Engineer: The target is phosphopantetheine adenylyltransferase from Chlorobaculum parvum.

Target sequence: MTRKAIYPGTFDPFTNGHLDVLERALNIFDHVEVVLAENSQKQTLFSVDERLEMVHEVVREFSNVSVDVLHAGLLADYARQAGASAIVRGVRQVKDFEYEFQMSLLNRHLYPEVTTVFLMPNVKYTYVASTIIREVSMLGGDVSKFVHPFVLDKLNAKRAEREGQS

Starting minibinder sequence: MSKEERFFKAFDRSLTPELKQRFADLDARFAALVAEKARIKAKRRAAGDGEEDEIKAMERSLQRKVKEWLKDFDKFLDDMEKAFNAVQ

Modelled complex:
Amino acid sequence: MTRKAIYPGTFDPFTNGHLDVLERALNIFDHVEVVLAENSQKQTLFSVDERLEMVHEVVREFSNVSVDVLHAGLLADYARQAGASAIVRGVRQVKDFEYEFQMSLLNRHLYPEVTTVFLMPNVKYTYVASTIIREVSMLGGDVSKFVHPFVLDKLNAKRAEREGQS
Amino acid sequence: MSKEERFFKAFDRSLTPELKQRFADLDARFAALVAEKARIKAKRRAAGDGEEDEIKAMERSLQRKVKEWLKDFDKFLDDMEKAFNAVQ
Repeated sequence: MTRKAIYPGTFDPFTNGHLDVLERALNIFDHVEVVLAENSQKQTLFSVDERLEMVHEVVREFSNVSVDVLHAGLLADYARQAGASAIVRGVRQVKDFEYEFQMSLLNRHLYPEVTTVFLMPNVKYTYVASTIIREVSMLGGDVSKFVHPFVLDKLNAKRAEREGQS
Repeated sequence: MSKEERFFKAFDRSLTPELKQRFADLDARFAALVAEKARIKAKRRAAGDGEEDEIKAMERSLQRKVKEWLKDFDKFLDDMEKAFNAVQ
């Protein structure tokens, strides 16, 4: 039986911290499905199509990774329909873990067969959130150490687009 | 005590008062950079033809500050990693 996990997130954009978590998950699970949350109430820098393109490019070298979008509905229902045995969450700080633990209890209530697996990235990524990368990049900072080259190109293009509109 | 709790306790102990202060300083500097960008953007929207040199000077100054912030942030991340590994 192939052990499948889903790795949900907004990924705006997908960072080297996210990649580190994905690679750690692949040491545990036979297949990992990266699931983009289409968070209609959260304003994002990149559209869902742009985020999907970036994740696809970053993970194309992995034969056991797939990418999909959760447009609406509960994560637990998605996990059930996908036949996933686990939901992978990256955890950076104690405050994040308490929230994620509460969410894991809800998901288990809704889908008792699912297990939430918390993975810690390399500690140097604990402060490298997508928010910081977005803001530094829009300020013109060089974020090449923190993202895949394709993602960097997309960040630079987005900055140029927004500066051309001001 | 679970493995997760032991990890987070080790992480918290590795974050020395010096490292906590450096992060707080970096965070405050970052907020100031964001505010400075917003002021430059507002000035460019309101500017007439004769203000381009001043705005460019403000932009160059911001770019230098962003570069220095990134350098200090990268150093902080390295030092934090070293401190965490030393506690293991």

Analyst: All the structures and binding outcomes we discuss are computed predictions, not measurements.

Engineer: With the starting design as the reference, real talk: is L77V bad news for binding?

Analyst: Yes, predicted binding suffers. Binder Leu77, in helix 3, rests against target Val128 and Phe146, and with valine the binder cannot be placed reliably. The shorter, beta-branched side chain may fall short of that hydrophobic patch. The reference stays.

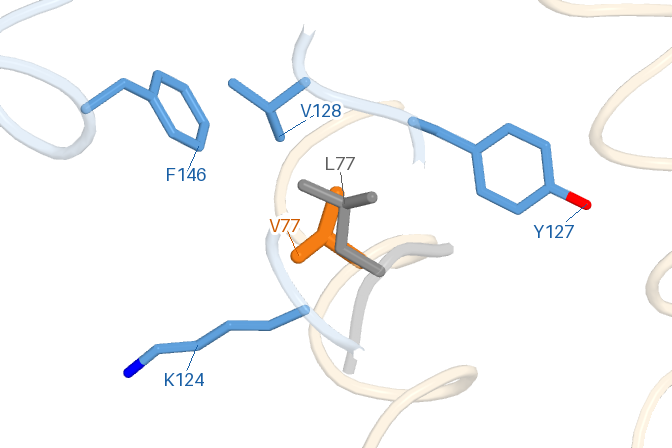
L77V is shown near target Lys124, Tyr127, Val128 and Phe146, with the old side chain gray, the new one orange and target residues blue. The close-ups each come from a single predicted structure, whose polar contacts are dashed; the text goes by what most predictions agree on, which may be fewer bonds.

Engineer: Is L77Y/F84W likely to make the binder stickier toward the target?

Analyst: No, it is predicted to be far less sticky. Both mutations enlarge helix 3 side chains: Leu77, facing target Val128 and Phe146, and Phe84, facing target Val123. Crowding is plausible, but the variant's placement is uncertain and neither mutation can be blamed alone. Both are dropped.

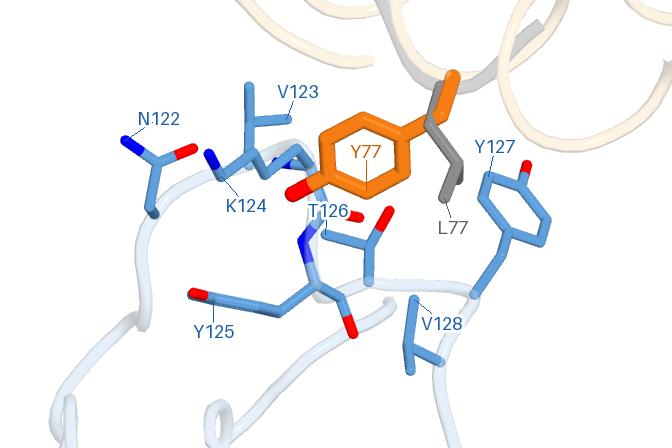
L77Y is shown with the variant overlaid on the reference pose, near target Val123, Lys124, Tyr127 and Val128.

Engineer: Assess whether F23L/L77W damages binding to the target.

Analyst: It does; modelled binding falls sharply, so the reference holds. Binder Phe23, in helix 2, lies against target Tyr127. Leucine removes its ring, while tryptophan at binder position 77 may be too bulky beside target Val128 and Phe146. No dependable pose emerges to check that idea.

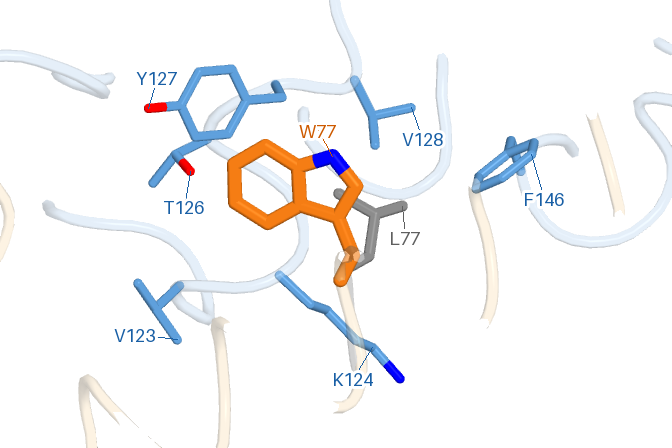
L77W is shown with the variant overlaid on the reference pose, near target Tyr127, Val128 and Phe146.

Engineer: Is F23Y/L77M bad news for binding?

Analyst: Yes, binding is expected to weaken, and the pair is set aside. Tyrosine adds a hydroxyl near target Tyr127, and methionine offers target Val128 and Phe146 a more flexible partner than leucine. Either could disturb the fit, though the new contacts are unresolved.

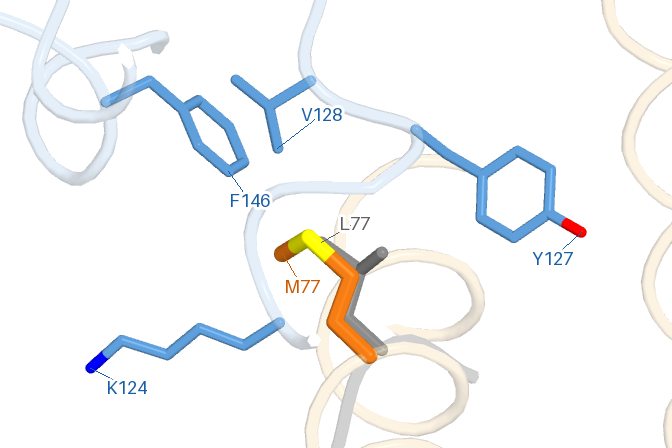
L77M appears beside target Lys124, Tyr127, Val128 and Phe146.

Engineer: Is F8I/F76Y likely to make the binder stickier?

Analyst: No, the prediction is less sticky, so neither is kept. Binder Phe8, in helix 1, nestles among target Val91, Gln93, Val94, Phe97 and Met120, while binder Phe76 meets target Tyr127. The variant has no trustworthy placement. Isoleucine may cover that broad patch poorly, but the added hydroxyl could also matter.

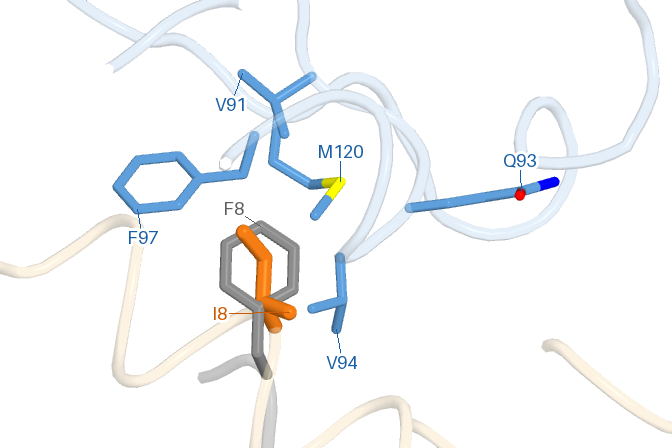
F8I is drawn among target Val91, Gln93, Val94, Phe97 and Met120.

Engineer: Assess whether F8L/F73V damages binding.

Analyst: It does; computed binding suffers, and the reference is unchanged. The binder gives up both the Phe8 ring and the Phe73 ring, which contacts target Tyr127, Val128 and Phe146 from helix 3. Reduced hydrophobic coverage is a reasonable inference, although the bound arrangement is too uncertain to show it.

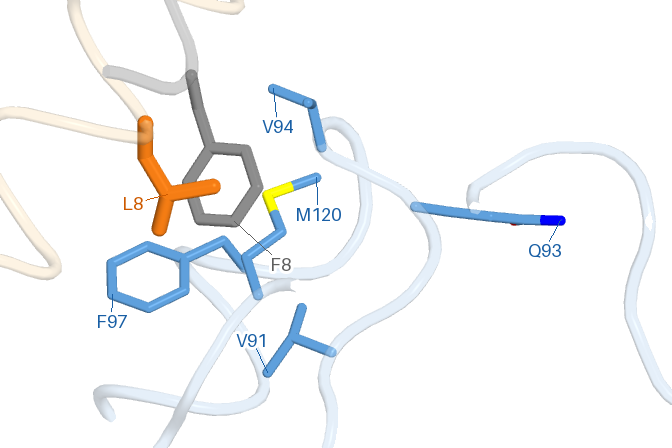
F8L is drawn among target Val91, Gln93, Val94, Phe97 and Met120.

Engineer: Real talk, is L15M bad news for binding?

Analyst: No, the prediction is neutral news. Binder Leu15 sits in a loop and only grazes target Tyr127, as does methionine. Exchanging hydrophobic side chains at such a marginal contact seems to matter little, and the reference keeps leucine.

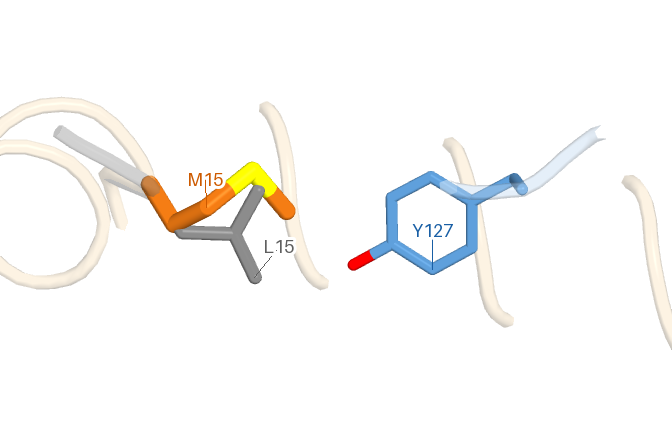
L15M appears beside target Tyr127.

Engineer: Is L70K likely to make the binder stickier?

Analyst: No, it is modelled as far less sticky, so leucine stays. Binder Leu70, in helix 3, fits against target Val136, Gly141 and Asp142. Lysine might seem a partner for that aspartate, but no convincing complex results. It probably puts a charge where close nonpolar packing is needed.

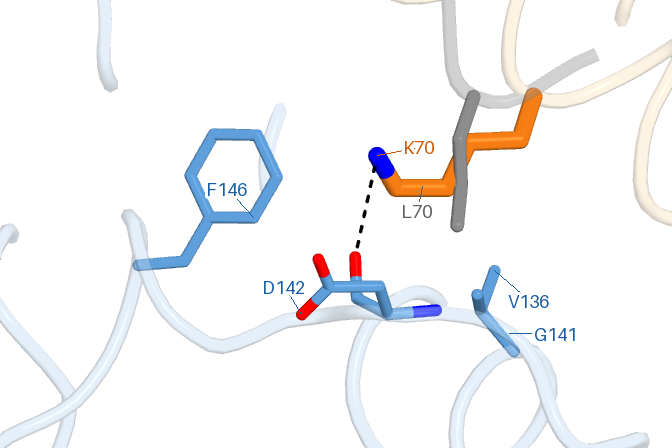
L70K is shown with target Val136, Gly141, Asp142 and Phe146.

Engineer: Assess whether E4D/E81K damages binding.

Analyst: It doesn't; predicted binding is stable. Binder Glu4 leans on target Phe97, whereas the shorter aspartate just brushes target Phe118 and Leu119. Replacing binder Glu81 with lysine keeps contact with target Val123 but loses target Lys124 and a hydrogen bond to target Asn122. Binder Phe8 also leaves target Val91. These contacts appear dispensable here, but the reference stays.

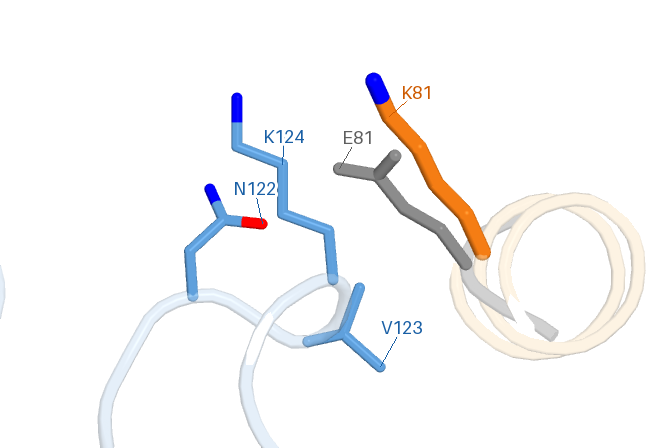
E81K is shown with target Asn122, Val123 and Lys124.

Engineer: Is L15I/F23V bad news for binding?

Analyst: No, expected binding is about the same. Isoleucine in the binder's loop skims target Tyr127 as leucine does, and binder Val23 still reaches that tyrosine. An aromatic ring therefore seems unnecessary at position 23. Neither mutation is carried forward.

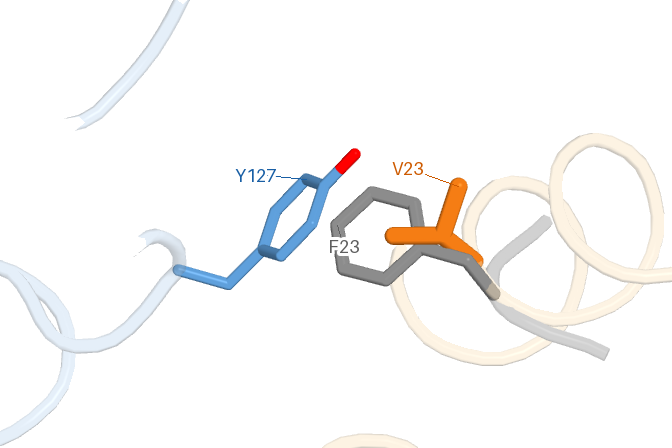
F23V appears beside target Tyr127.

Engineer: Is F7E likely to make the binder stickier?

Analyst: Yes, it is predicted to be stickier. Binder Phe7, in helix 1, rests on target Met120; glutamate instead forms a salt bridge with target Arg24. Binder Glu4 also shifts from target Phe97 to Leu119, and binder Leu15 settles against target Tyr127. The charge pairing plausibly outweighs the lost hydrophobic contact. This variant becomes the reference.

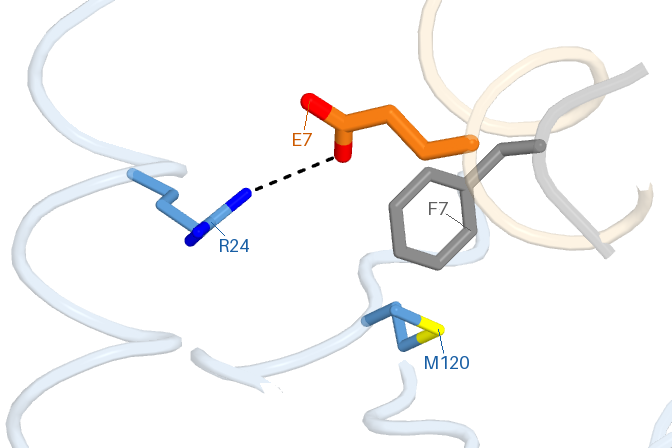
F7E is shown with the old binder overlaid on the new pose, near target Arg24 and Met120.

Engineer: Assess whether D12L/M80V damages binding.

Analyst: It doesn't; computed binding improves, and both mutations join the reference. Binder position 12 contacts target Val94 before and after, and binder position 80 likewise keeps target Tyr127, so the contacts alone don't explain the gain. Leucine may suit a nonpolar valine better than charged aspartate does, but its effect is not separated from that of M80V.

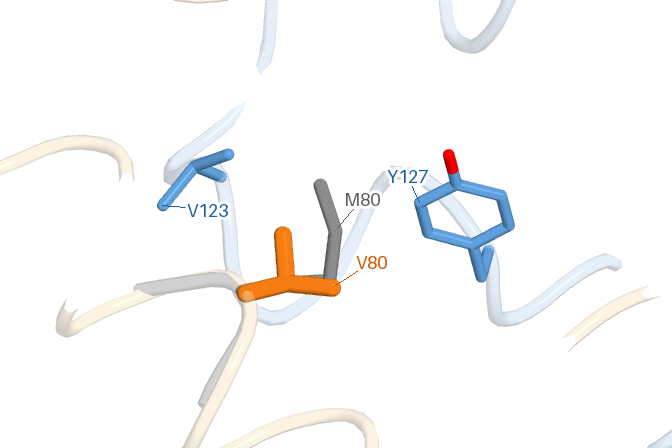
M80V is drawn with target Val123 and Tyr127.

Engineer: Real talk, is F30Y bad news for binding?

Analyst: Yes, modelled binding suffers, so it is dropped. Either ring at this helix 2 position meets target Glu135 and Val136. Elsewhere, binder Phe11 loses target Tyr127, binder Phe73 loses target Ile132, and binder Lys37 loses its hydrogen bond to the backbone of target Met138. Accommodating the hydroxyl may nudge the wider interface out of place.

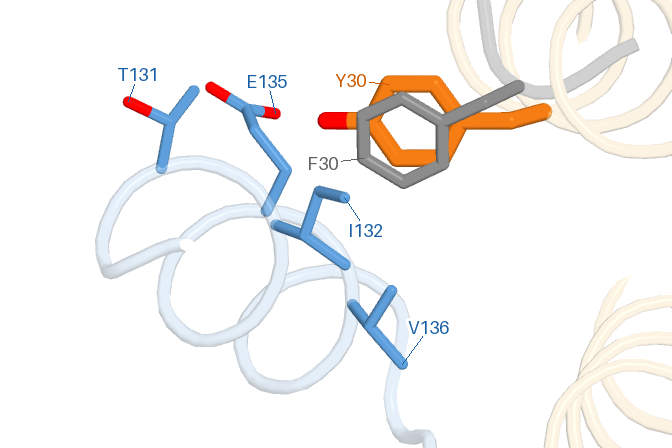
F30Y is drawn with target Thr131, Ile132, Glu135 and Val136.

Engineer: Is F11Y/F30L likely to make the binder stickier?

Analyst: Yes, it is predicted to be far stickier, and it becomes the reference. In helix 1, binder Tyr11 retains phenylalanine's contacts with target Met120, Val123 and Thr126 but releases Tyr127. Binder Leu30 keeps target Glu135 and Val136 and adds Ile132.

Elsewhere, binder Phe23 gains target Ile132, binder Leu77 gains target Lys124, and binder Lys37 trades its backbone hydrogen bond with target Met138 for a salt bridge to target Glu163. Binder Leu12 and Leu15 ease away from target Val94 and Tyr127, respectively. The smaller residue at position 30 may let the helices seat better, though the credit belongs to the pair.

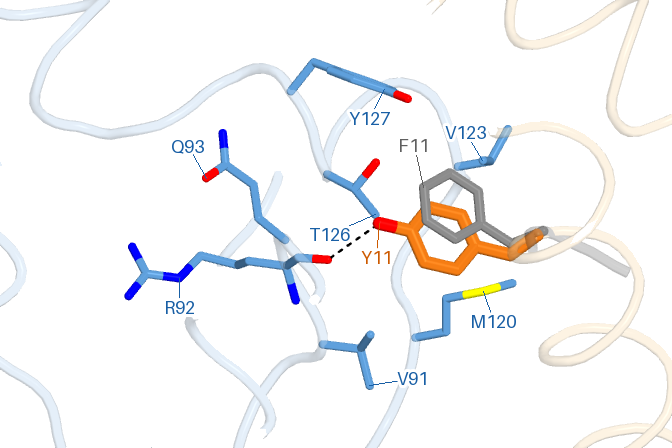
F11Y is shown near target Val91, Met120, Val123, Thr126 and Tyr127.

Engineer: Assess whether E7W/F23L damages binding.

Analyst: It doesn't; expected binding holds steady. Binder Trp7 gives up the salt bridge to target Arg24 but spreads across target Val91, Met120, Val123 and Thr126. Binder Leu23 keeps target Tyr127, while both it and binder Leu30 lose target Ile132. The new packing may offset the losses. The reference retains Glu7 and Phe23.

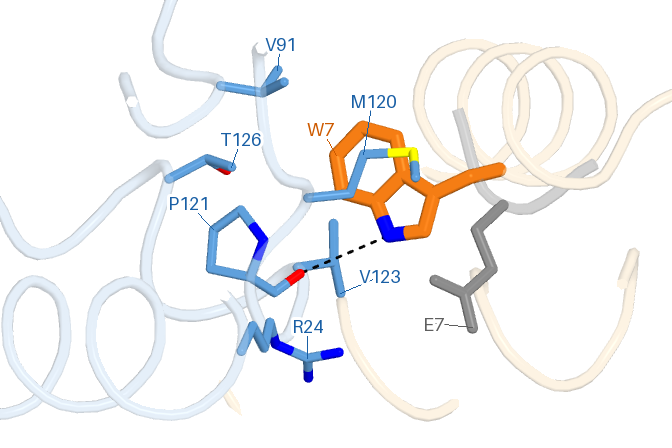
E7W is shown near target Arg24, Val91, Met120, Val123 and Thr126.

Engineer: Is K41R/L77K bad news for binding?

Analyst: Yes, predicted binding declines, and neither is kept. Binder Lys41 scarcely reaches target Ser166, and arginine finds no lasting partner. Binder Lys77 still meets target Val128 and Phe146 but loses target Lys124, while binder Val80, Glu81 and Phe84 lose target Val123, Asn122 and Met120, respectively. A charge on that hydrophobic patch is the likelier cause, though it is not isolated.

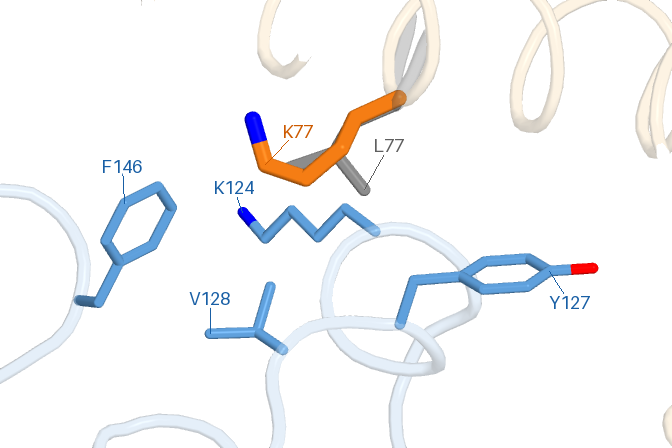
L77K appears beside target Lys124, Tyr127, Val128 and Phe146.

Engineer: Is L15I/Q63E likely to make the binder stickier?

Analyst: No, it is modelled as essentially unchanged, so the reference stands. Binder position 15 remains at the fringe of target Tyr127. Binder Gln63, in helix 3, hydrogen-bonds to the backbone of target Leu139, whereas glutamate, lacking the amide donor, makes no persistent contact. That bond seems to contribute little.

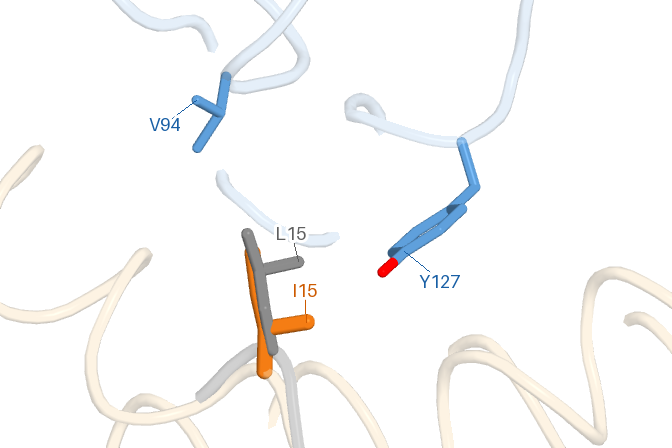
L15I is drawn with target Val94 and Tyr127.

Engineer: Assess whether K37W/D74E damages binding.

Analyst: It doesn't; computed binding is stable. Binder Trp37 lies against target Leu139 as lysine does, but forfeits the salt bridge to target Glu163. Binder Glu74 preserves aspartate's salt bridge to target Lys145 and adds packing against it. The effects may be small or may cancel, and neither mutation is adopted.

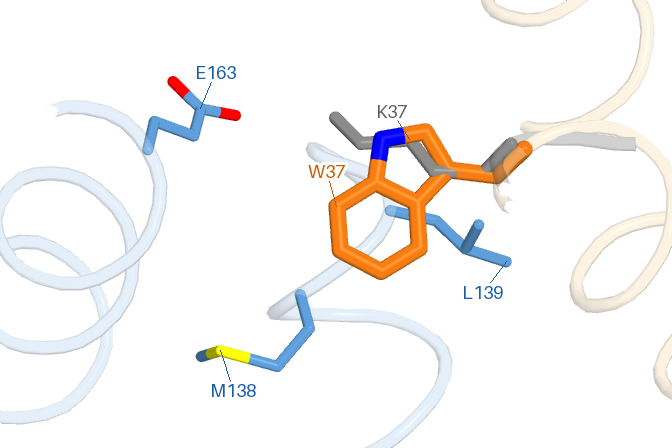
K37W is shown with target Met138, Leu139 and Glu163.

Engineer: Which design ranks best overall?

Analyst: The reference carrying F7E/F11Y/D12L/F30L/M80V, which is predicted to bind far better than the start and has a confidently modelled interface.

Its sequence: MSKEEREFKAYLRSLTPELKQRFADLDARLAALVAEKARIKAKRRAAGDGEEDEIKAMERSLQRKVKEWLKDFDKFLDDVEKAFNAVQ

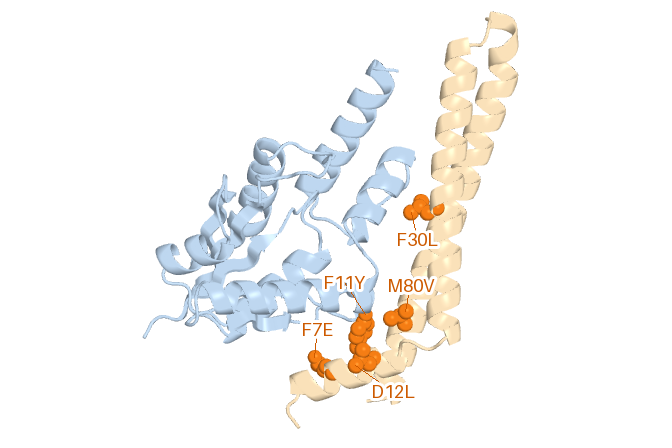
The whole final complex is shown with the target pale blue, the binder pale orange and side chains that differ from the start as orange spheres.

Engineer: What does this target want from a binder?

Analyst: The predictions favor a hydrophobic face on binder helix 3: Leu70 against target Val136, Phe73 and Leu77 against target Val128 and Phe146, and Phe76 against target Tyr127. On helix 1, they favor retaining Phe8 and placing Glu7 opposite target Arg24, though tryptophan there does about as well alongside F23L.

Other preferences come as pairs. Binder Leu12 with Val80 helps, and the largest predicted step comes from binder Tyr11, by target Met120, Val123 and Thr126, together with a compact binder Leu30, by target Ile132 and Val136. Binder positions 15 and 23 accept some other nonpolar side chains, and the polar contacts of binder Lys37, Gln63 and Glu81 look negotiable.

The predictions argue against lysine at binder position 70, tyrosine at 30 and shrinking Phe8 and Phe73 together. They also favor leaving binder Leu77 alone: variants with smaller, aromatic, more flexible or charged replacements all fare worse, although only valine is assessed by itself.